# Nanobody changes against a Bacillaceae nuclear transport factor 2 family protein

Target, a nuclear transport factor 2 family protein from Bacillaceae: MKVSNVSNLVRQYFTAYETKNKKTLDVLLSENFQFNSPVDDHINKKAYLQRCWPSSKHIQAYDIQNLLADGNEAVIRYECWLKSGTSYRNMEYFKIVGDKIEEIDVYFGYDLRKEFFSSAEGGNDG

Starting nanobody, numbered sequentially like the target: DVQLQASGGGSVQAGGSLRLSCVASQNIARADSNGWYRQVPGSQRERVALITQVNAVYAGSVEGRFTISRDNAKNSIYLQMNNLKPEDSAVYYCRASIDSRYWGQGTQVTVSS

This is the structural model for those sequences.
């Protein structure tokens, strides 16, 4: 798979979130999709769409800061701007198989969510 | 590297308006995001506005008063600032994210009471 195709799939994933387009997201994710994050680990596509997708309503925009792709893998660094007026920073790993996203691993950033950590302990997915 | 040149700052009385412009040396049509930040000496830069390929978002303190826009044909990013307040006084910086982050040189905005 060409590097430009991998980067485009990753960007389409975030655009689907920004536009609240669940149908596009469903098409982008493989039927063997696995999602990993500090709060939802080793969950499949069905669980991901039920548990994680609803948070999209709180998201205003993704400020993509770096997108690096090599082979069928990509890493993205971004800042998420929330409707509440707060923001957070994450890094995510993407694995592409065929023309579908097969795996996402999410790594939470700490510095913009310190109020969450002081009041709620262990950041939420948003 | 991408070079960004910000302009349009100046002095205005409270309640007035200014339009900031930021011209990029390279094509910004592929930028994942473009933004405006501001800084008062001795403080951290704060987020003012962000525009992506799909959305525009604003800090709460400027929402409803400021509008970010982008003109890809002119390689330019704009910030329309209306109903300015003294607390909006700062150096304003534009930023573009095109695989990496690039910053412009600042333009001073001074709002007097």
């Amino acid at each position: 798979m060409k590097v430009s195709n991998v980067s485009n799939l990753v960007r389409q994933y975030f655009t689907a979130y920004e536009t609240k387009n669940k149908k596009t997201l469903d098409v982008l994710l493989s039927e063997n999709f696995q999602f990993n994050s500090p709060v939802d680990d080793h969950i499949n596509k069905k669980a991901y769409l039920q548990r994680c997708w609803p948070s999209s309503k709180h998201i205003q925009a993704y400020d993509i800061q770096n997108l690096l792709a090599d082979g069928n893998e990509a890493v993205i660094r971004y800042e998420c701007w929330l409707k509440s007026g707060t923001s957070y920073r994450n890094m995510e790993y993407f694995k592409i198989v065929g023309d579908k996203i097969e795996e996402i691993d999410v790594y939470f950033g700490y510095d913009l969510r310190k109020e969450f950590f002081s009041s709620a302990e262990g950041g939420n997915d948003g | 590297d991408v070079q960004l040149q910000a302009s349009g700052g100046g002095s205005v009385q409270a309640g007035g308006s200014l339009r900031l412009s930021c011209v990029a040396s390279q094509n910004i049509a592929r930028a994942d995001s473009n933004g405006w930040y501001r800084q008062v000496p001795g403080s951290q830069r704060e987020r003012v506005a962000l525009i992506t390929q799909v959305n525009a978002v604003y800090a709460g303190s400027v929402e409803g008063r400021f509008t970010i826009s982008r003109d890809n044909a002119k390689n330019s990013i704009y910030l329309q600032m209306n109903n300015l307040k003294p607390e909006d006084s700062a150096v304003y910086y534009c930023r573009a994210s095109i695989d990496s982050r690039y910053w412009g040189q600042g333009t001073q905005v001074t709002v007097s009471s």

All structures and binding outcomes here were computed, and none was measured.

## CDR1 and CDR2 around target Arg11, Glu18 and Trp81

The first step, p.Asp32His + p.Val57Tyr, seemingly lowered predicted affinity relative to the starting design. Binder Asp32 had packed against target Arg11 and Ile64 and salt-bridged Arg11, while Val57 had rested on target Gln60, Ala61 and Trp81. The variant had no reliable pose, leaving the cause open.

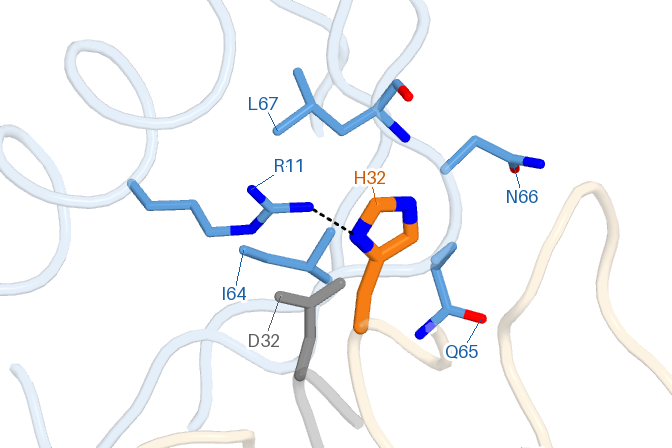
The p.Asp32His change near target Arg11 and Ile64, with the old side chain gray, the new one orange and target residues blue. Throughout, dashed lines are the polar contacts of just the one model drawn; some don't hold up in repeat predictions, and the text doesn't count them.

Judged against the unchanged working design, p.Asp32Ile + p.Leu50Ile had a looser predicted hold. Binder Leu50 had packed on target Asp63 and Trp81. Again the pose was uncertain, so lost charge at 32 and altered branching at 50 were both suspects.

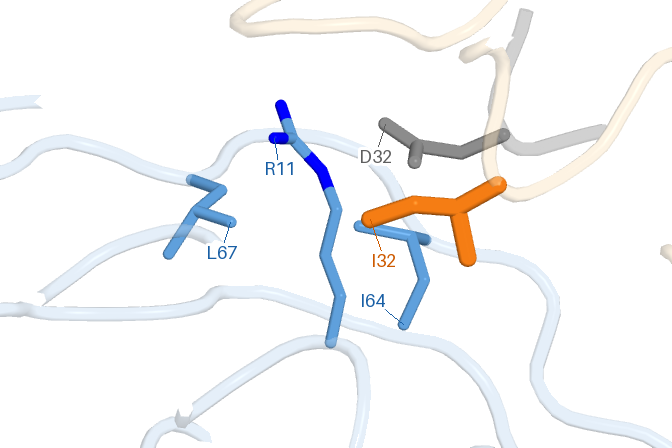
The p.Asp32Ile change near target Arg11, Ile64 and Leu67.

With p.Asn55Arg + p.Asp99Gly, the target found a tighter predicted partner, and both changes stayed. Binder Asn55 had hydrogen-bonded target Glu18 and the Gln60 backbone. Arginine reached both backbones and salt-bridged Glu18, despite nearby target Lys20. Gly99 gave up a salt bridge to target Arg11, and binder Arg47 traded target Glu79 for the Gly85 backbone. The new charge pair may have helped, but neither change was tested alone.

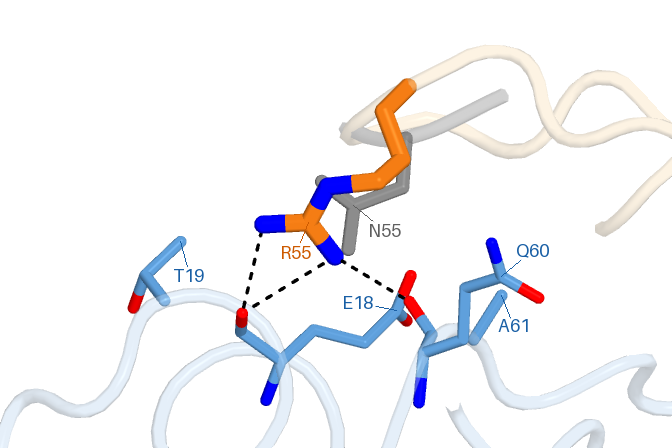
The p.Asn55Arg change near target Glu18, Thr19, Gln60 and Ala61.

The verdict on p.Thr52Lys + p.Ser100Gly was destabilizing for predicted binding. Binder Thr52 had hydrogen-bonded target Glu18, while Ser100 only grazed target Gln65 and Asn66. Lysine might have suited a glutamate, but no dependable pose emerged to explain the result.

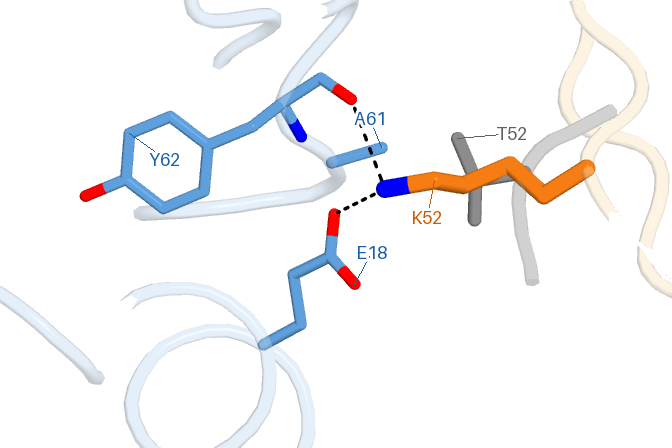
The p.Thr52Lys change near target Glu18, Ala61 and Tyr62.

## The face around target Asp63

Predicted affinity appeared higher with p.Val57Ala + p.Arg95Lys, which became the working design. Binder Ala57 lost target Ala61 but kept Gln60 and Trp81, and Lys95 preserved the salt bridge to target Asp63. Binder Arg47 regained its bridge to target Glu79, although Thr52 and Arg55 each lost a hydrogen bond. Perhaps the smaller side chains let the face settle differently.

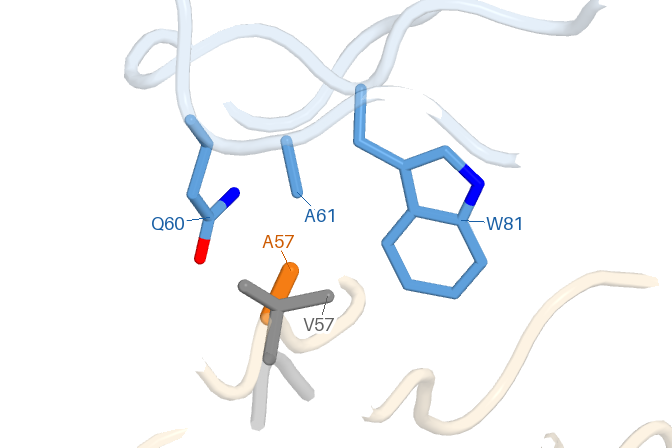
The p.Val57Ala change near target Gln60, Ala61 and Trp81.

Against that design, p.Asp32Ser + p.Lys95Ser had a far looser modelled grip. Both positions lost their salt bridges, to target Arg11 and Asp63 respectively. Binder Ser32 hydrogen-bonded the target's Ile64 backbone and binder Arg101 paired with Asp63, apparently without making up the loss.

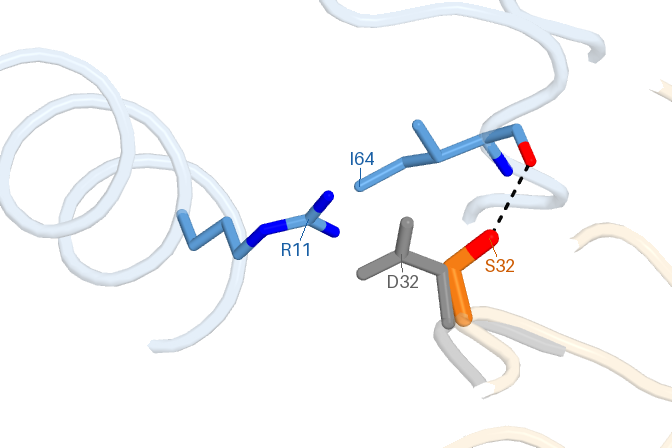
The p.Asp32Ser change near target Arg11 and Ile64.

Introducing p.Ser33Gly + p.Tyr58Trp made the nanobody a looser predicted partner. Binder Ser33 had hydrogen-bonded and packed against target Asp63, whereas glycine made no lasting contact. Trp58 kept tyrosine's backbone hydrogen bond to target Gln60, so the missing serine hydroxyl seemed the likelier cause.

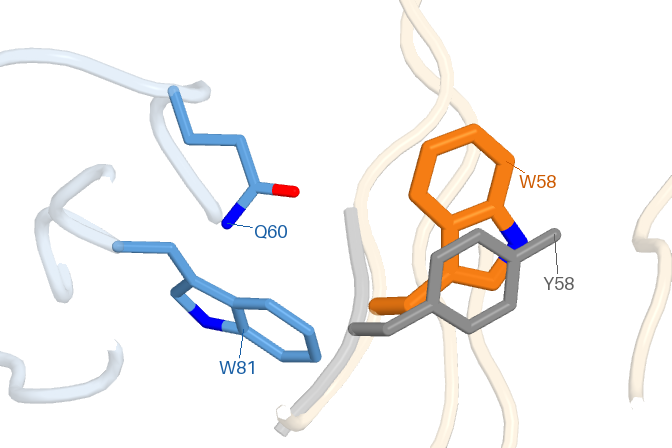
The p.Tyr58Trp change near target Gln60 and Trp81.

The next step, p.Ser33Phe + p.Ser100Asn, was computed to be strongly destabilizing for binding. Phenylalanine could not replace the binder hydroxyl facing target Asp63 and may have crowded it, while Ser100 had little contact to lose. Without a trustworthy pose, that remained conjecture.

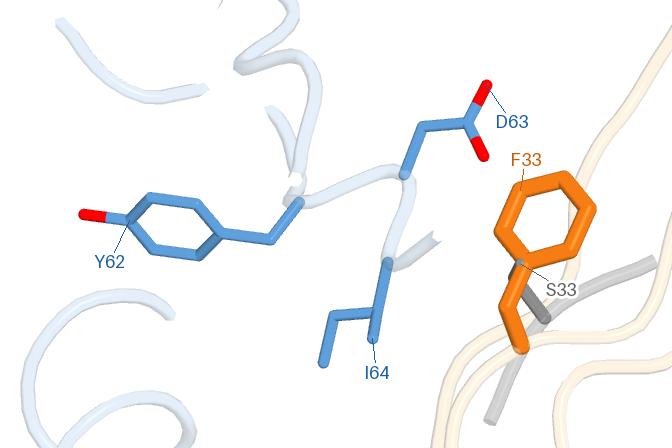
The p.Ser33Phe change near target Tyr62, Asp63 and Ile64.

## Charged contacts of CDR3 and CDR1

On its own, p.Arg101Glu seemed to raise predicted affinity, and it was kept. Binder Arg101 had sat near target Arg77, positive beside positive. Glutamate formed a salt bridge there and still packed on target Gln65, though it lost the hydrogen bond to that residue. Turning repulsion into attraction probably outweighed the new like-charge proximity to target Asp63.

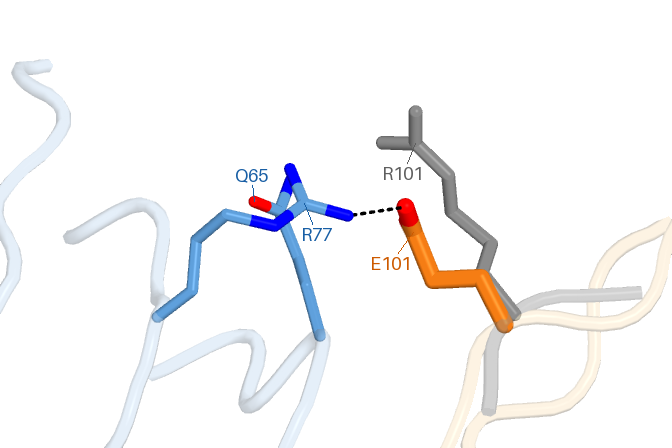
The p.Arg101Glu change near target Gln65 and Arg77.

Compared with the working design, p.Asp32Asn had a much looser predicted hold. Binder Asn32 still packed on target Ile64, but a hydrogen bond replaced the salt bridge and packing with target Arg11. Since asparagine is nearly aspartate's shape, this single change pointed to the negative charge itself.

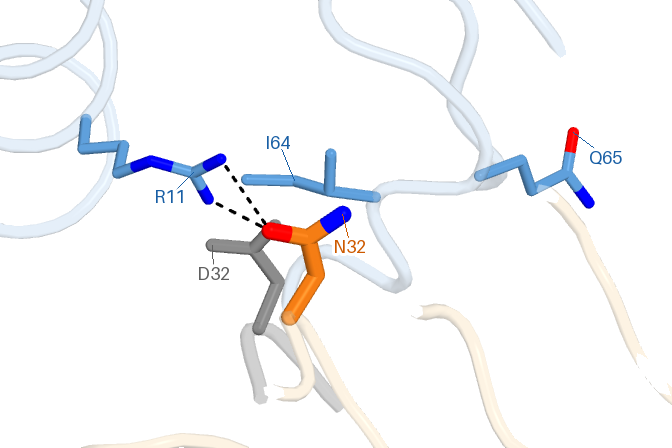
The p.Asp32Asn change near target Arg11, Ile64 and Gln65.

Given p.Leu50Lys + p.Glu101Trp, the target was expected to find a far looser partner. The pair put a charge where binder Leu50 had packed on target Asp63 and Trp81, and removed the acid paired with target Arg77. Either could have hurt, and the complex could not be placed reliably.

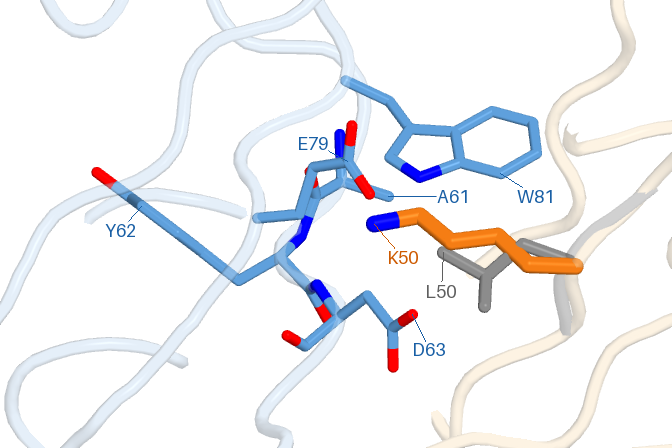
The p.Leu50Lys change, laid onto the earlier design's pose, near target Ala61, Tyr62, Asp63, Glu79 and Trp81.

For p.Ala56Ser + p.Lys95Asn, the computed verdict was a large loss of binding. Binder Ala56 had only brushed target Gln60, and serine made no stable contact. Asn95 lost the bridge to target Asp63, as Ser95 had, making the missing positive charge the probable explanation.

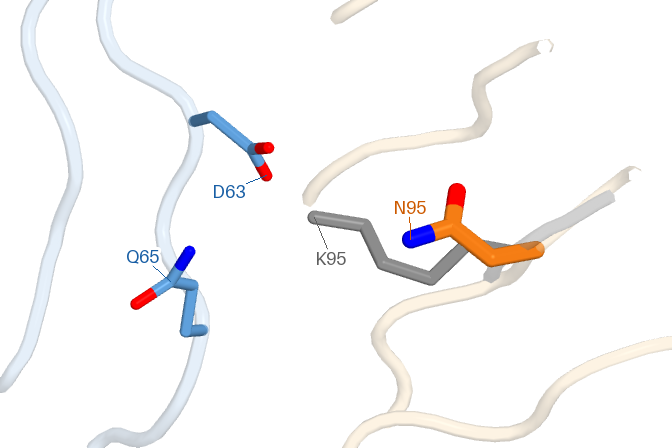
The p.Lys95Asn change near target Asp63 and Gln65.

## Loop edges and their neighbours

Predicted affinity with p.Ala56Ile looked about the same, so alanine stayed. Binder Ile56 also just skimmed target Gln60, and neighbouring contacts shifted a little. This side chain apparently lay too far out for extra bulk to matter.

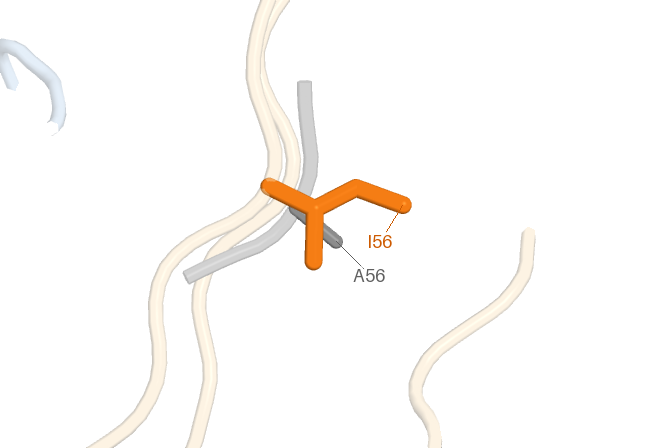
The p.Ala56Ile change, with no target residue close enough to draw.

Measured against the working design's prediction, p.Ile98Asp + p.Ser100Arg had a firmer modelled hold, and both were carried forward. Binder Ile98 had made no steady contact, whereas Asp98 hydrogen-bonded target Arg11 through its own backbone. Arg100, like serine, only grazed target Gln65 and Asn66. Binder Thr52 gained packing on target Glu18, and Ala56 a backbone hydrogen bond to target Gln60. Neither new side chain formed a salt bridge, so the benefit may have been indirect.

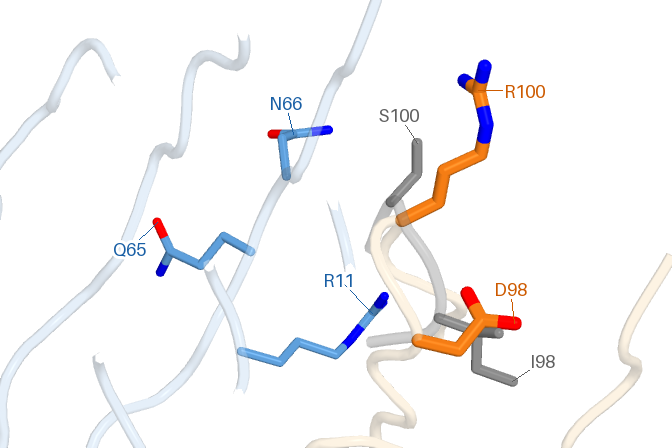
The p.Ile98Asp and p.Ser100Arg changes near target Arg11, Gln65 and Asn66.

Adding p.Ser33Pro + p.Leu50His produced a much looser predicted partner. Proline removed the binder hydroxyl that bonded target Asp63, and histidine put a polar ring where leucine had packed on Asp63 and Trp81. The pose was too uncertain to assign blame.

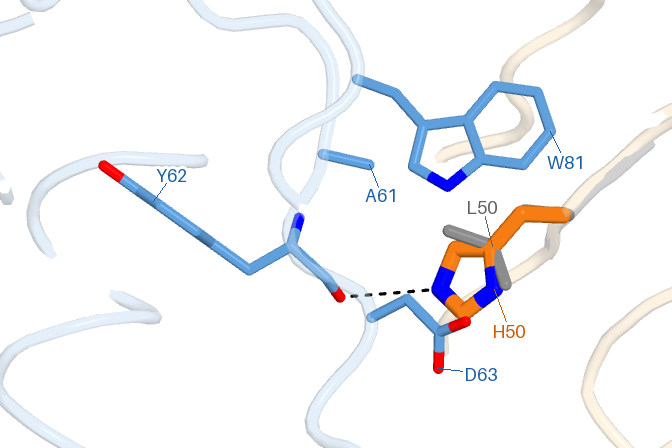
The p.Leu50His change near target Ala61, Tyr62, Asp63 and Trp81.

The step p.Asp32His + p.Ser97Asp came out as strongly destabilizing for predicted binding. Binder Ser97 had hydrogen-bonded target Asp63 and the Ile64 backbone. An aspartate there would plausibly repel Asp63, while His32 removed the acid facing target Arg11, but no credible pose was available to check either idea.

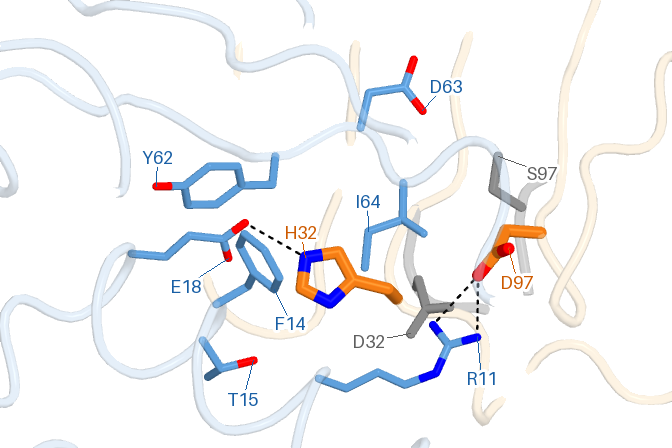
The p.Asp32His and p.Ser97Asp changes near target Arg11, Asp63 and Ile64.

## What the target wants from a binder

The best design carried p.Asn55Arg + p.Val57Ala + p.Arg95Lys + p.Ile98Asp + p.Asp99Gly + p.Ser100Arg + p.Arg101Glu. Its predicted binding was far better than the start's, with a confidently modelled interface.

Final sequence: DVQLQASGGGSVQAGGSLRLSCVASQNIARADSNGWYRQVPGSQRERVALITQVRAAYAGSVEGRFTISRDNAKNSIYLQMNNLKPEDSAVYYCKASDGREYWGQGTQVTVSS

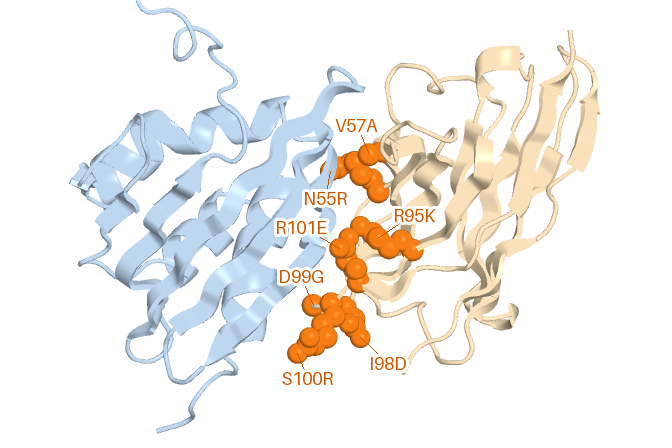
The whole final complex, with the target pale blue, the binder pale orange and side chains differing from the start as orange spheres.

The predictions favored matched charges, most clearly binder Asp32 against target Arg11 and binder Glu101 against target Arg77, each supported by a single change. Target Asp63 appeared to want a positive side chain at binder position 95 and hydroxyl donors around it, supplied by binder Ser33, Tyr37 and Ser97.

Against target Trp81, the predictions favored leucine at binder position 50 and a small residue at 57, though both were only changed in pairs. Binder Thr52, Val54 and Arg55 covered target Glu18 and its surroundings, and framework Arg47, never varied, bridged target Glu79. Binder position 56 tolerated extra bulk.

The predictions argued against neutralizing binder positions 32 or 95 and against a positive charge facing target Arg77. Less directly, they disfavored removing the serines beside target Asp63 or putting polar residues in place of binder Leu50.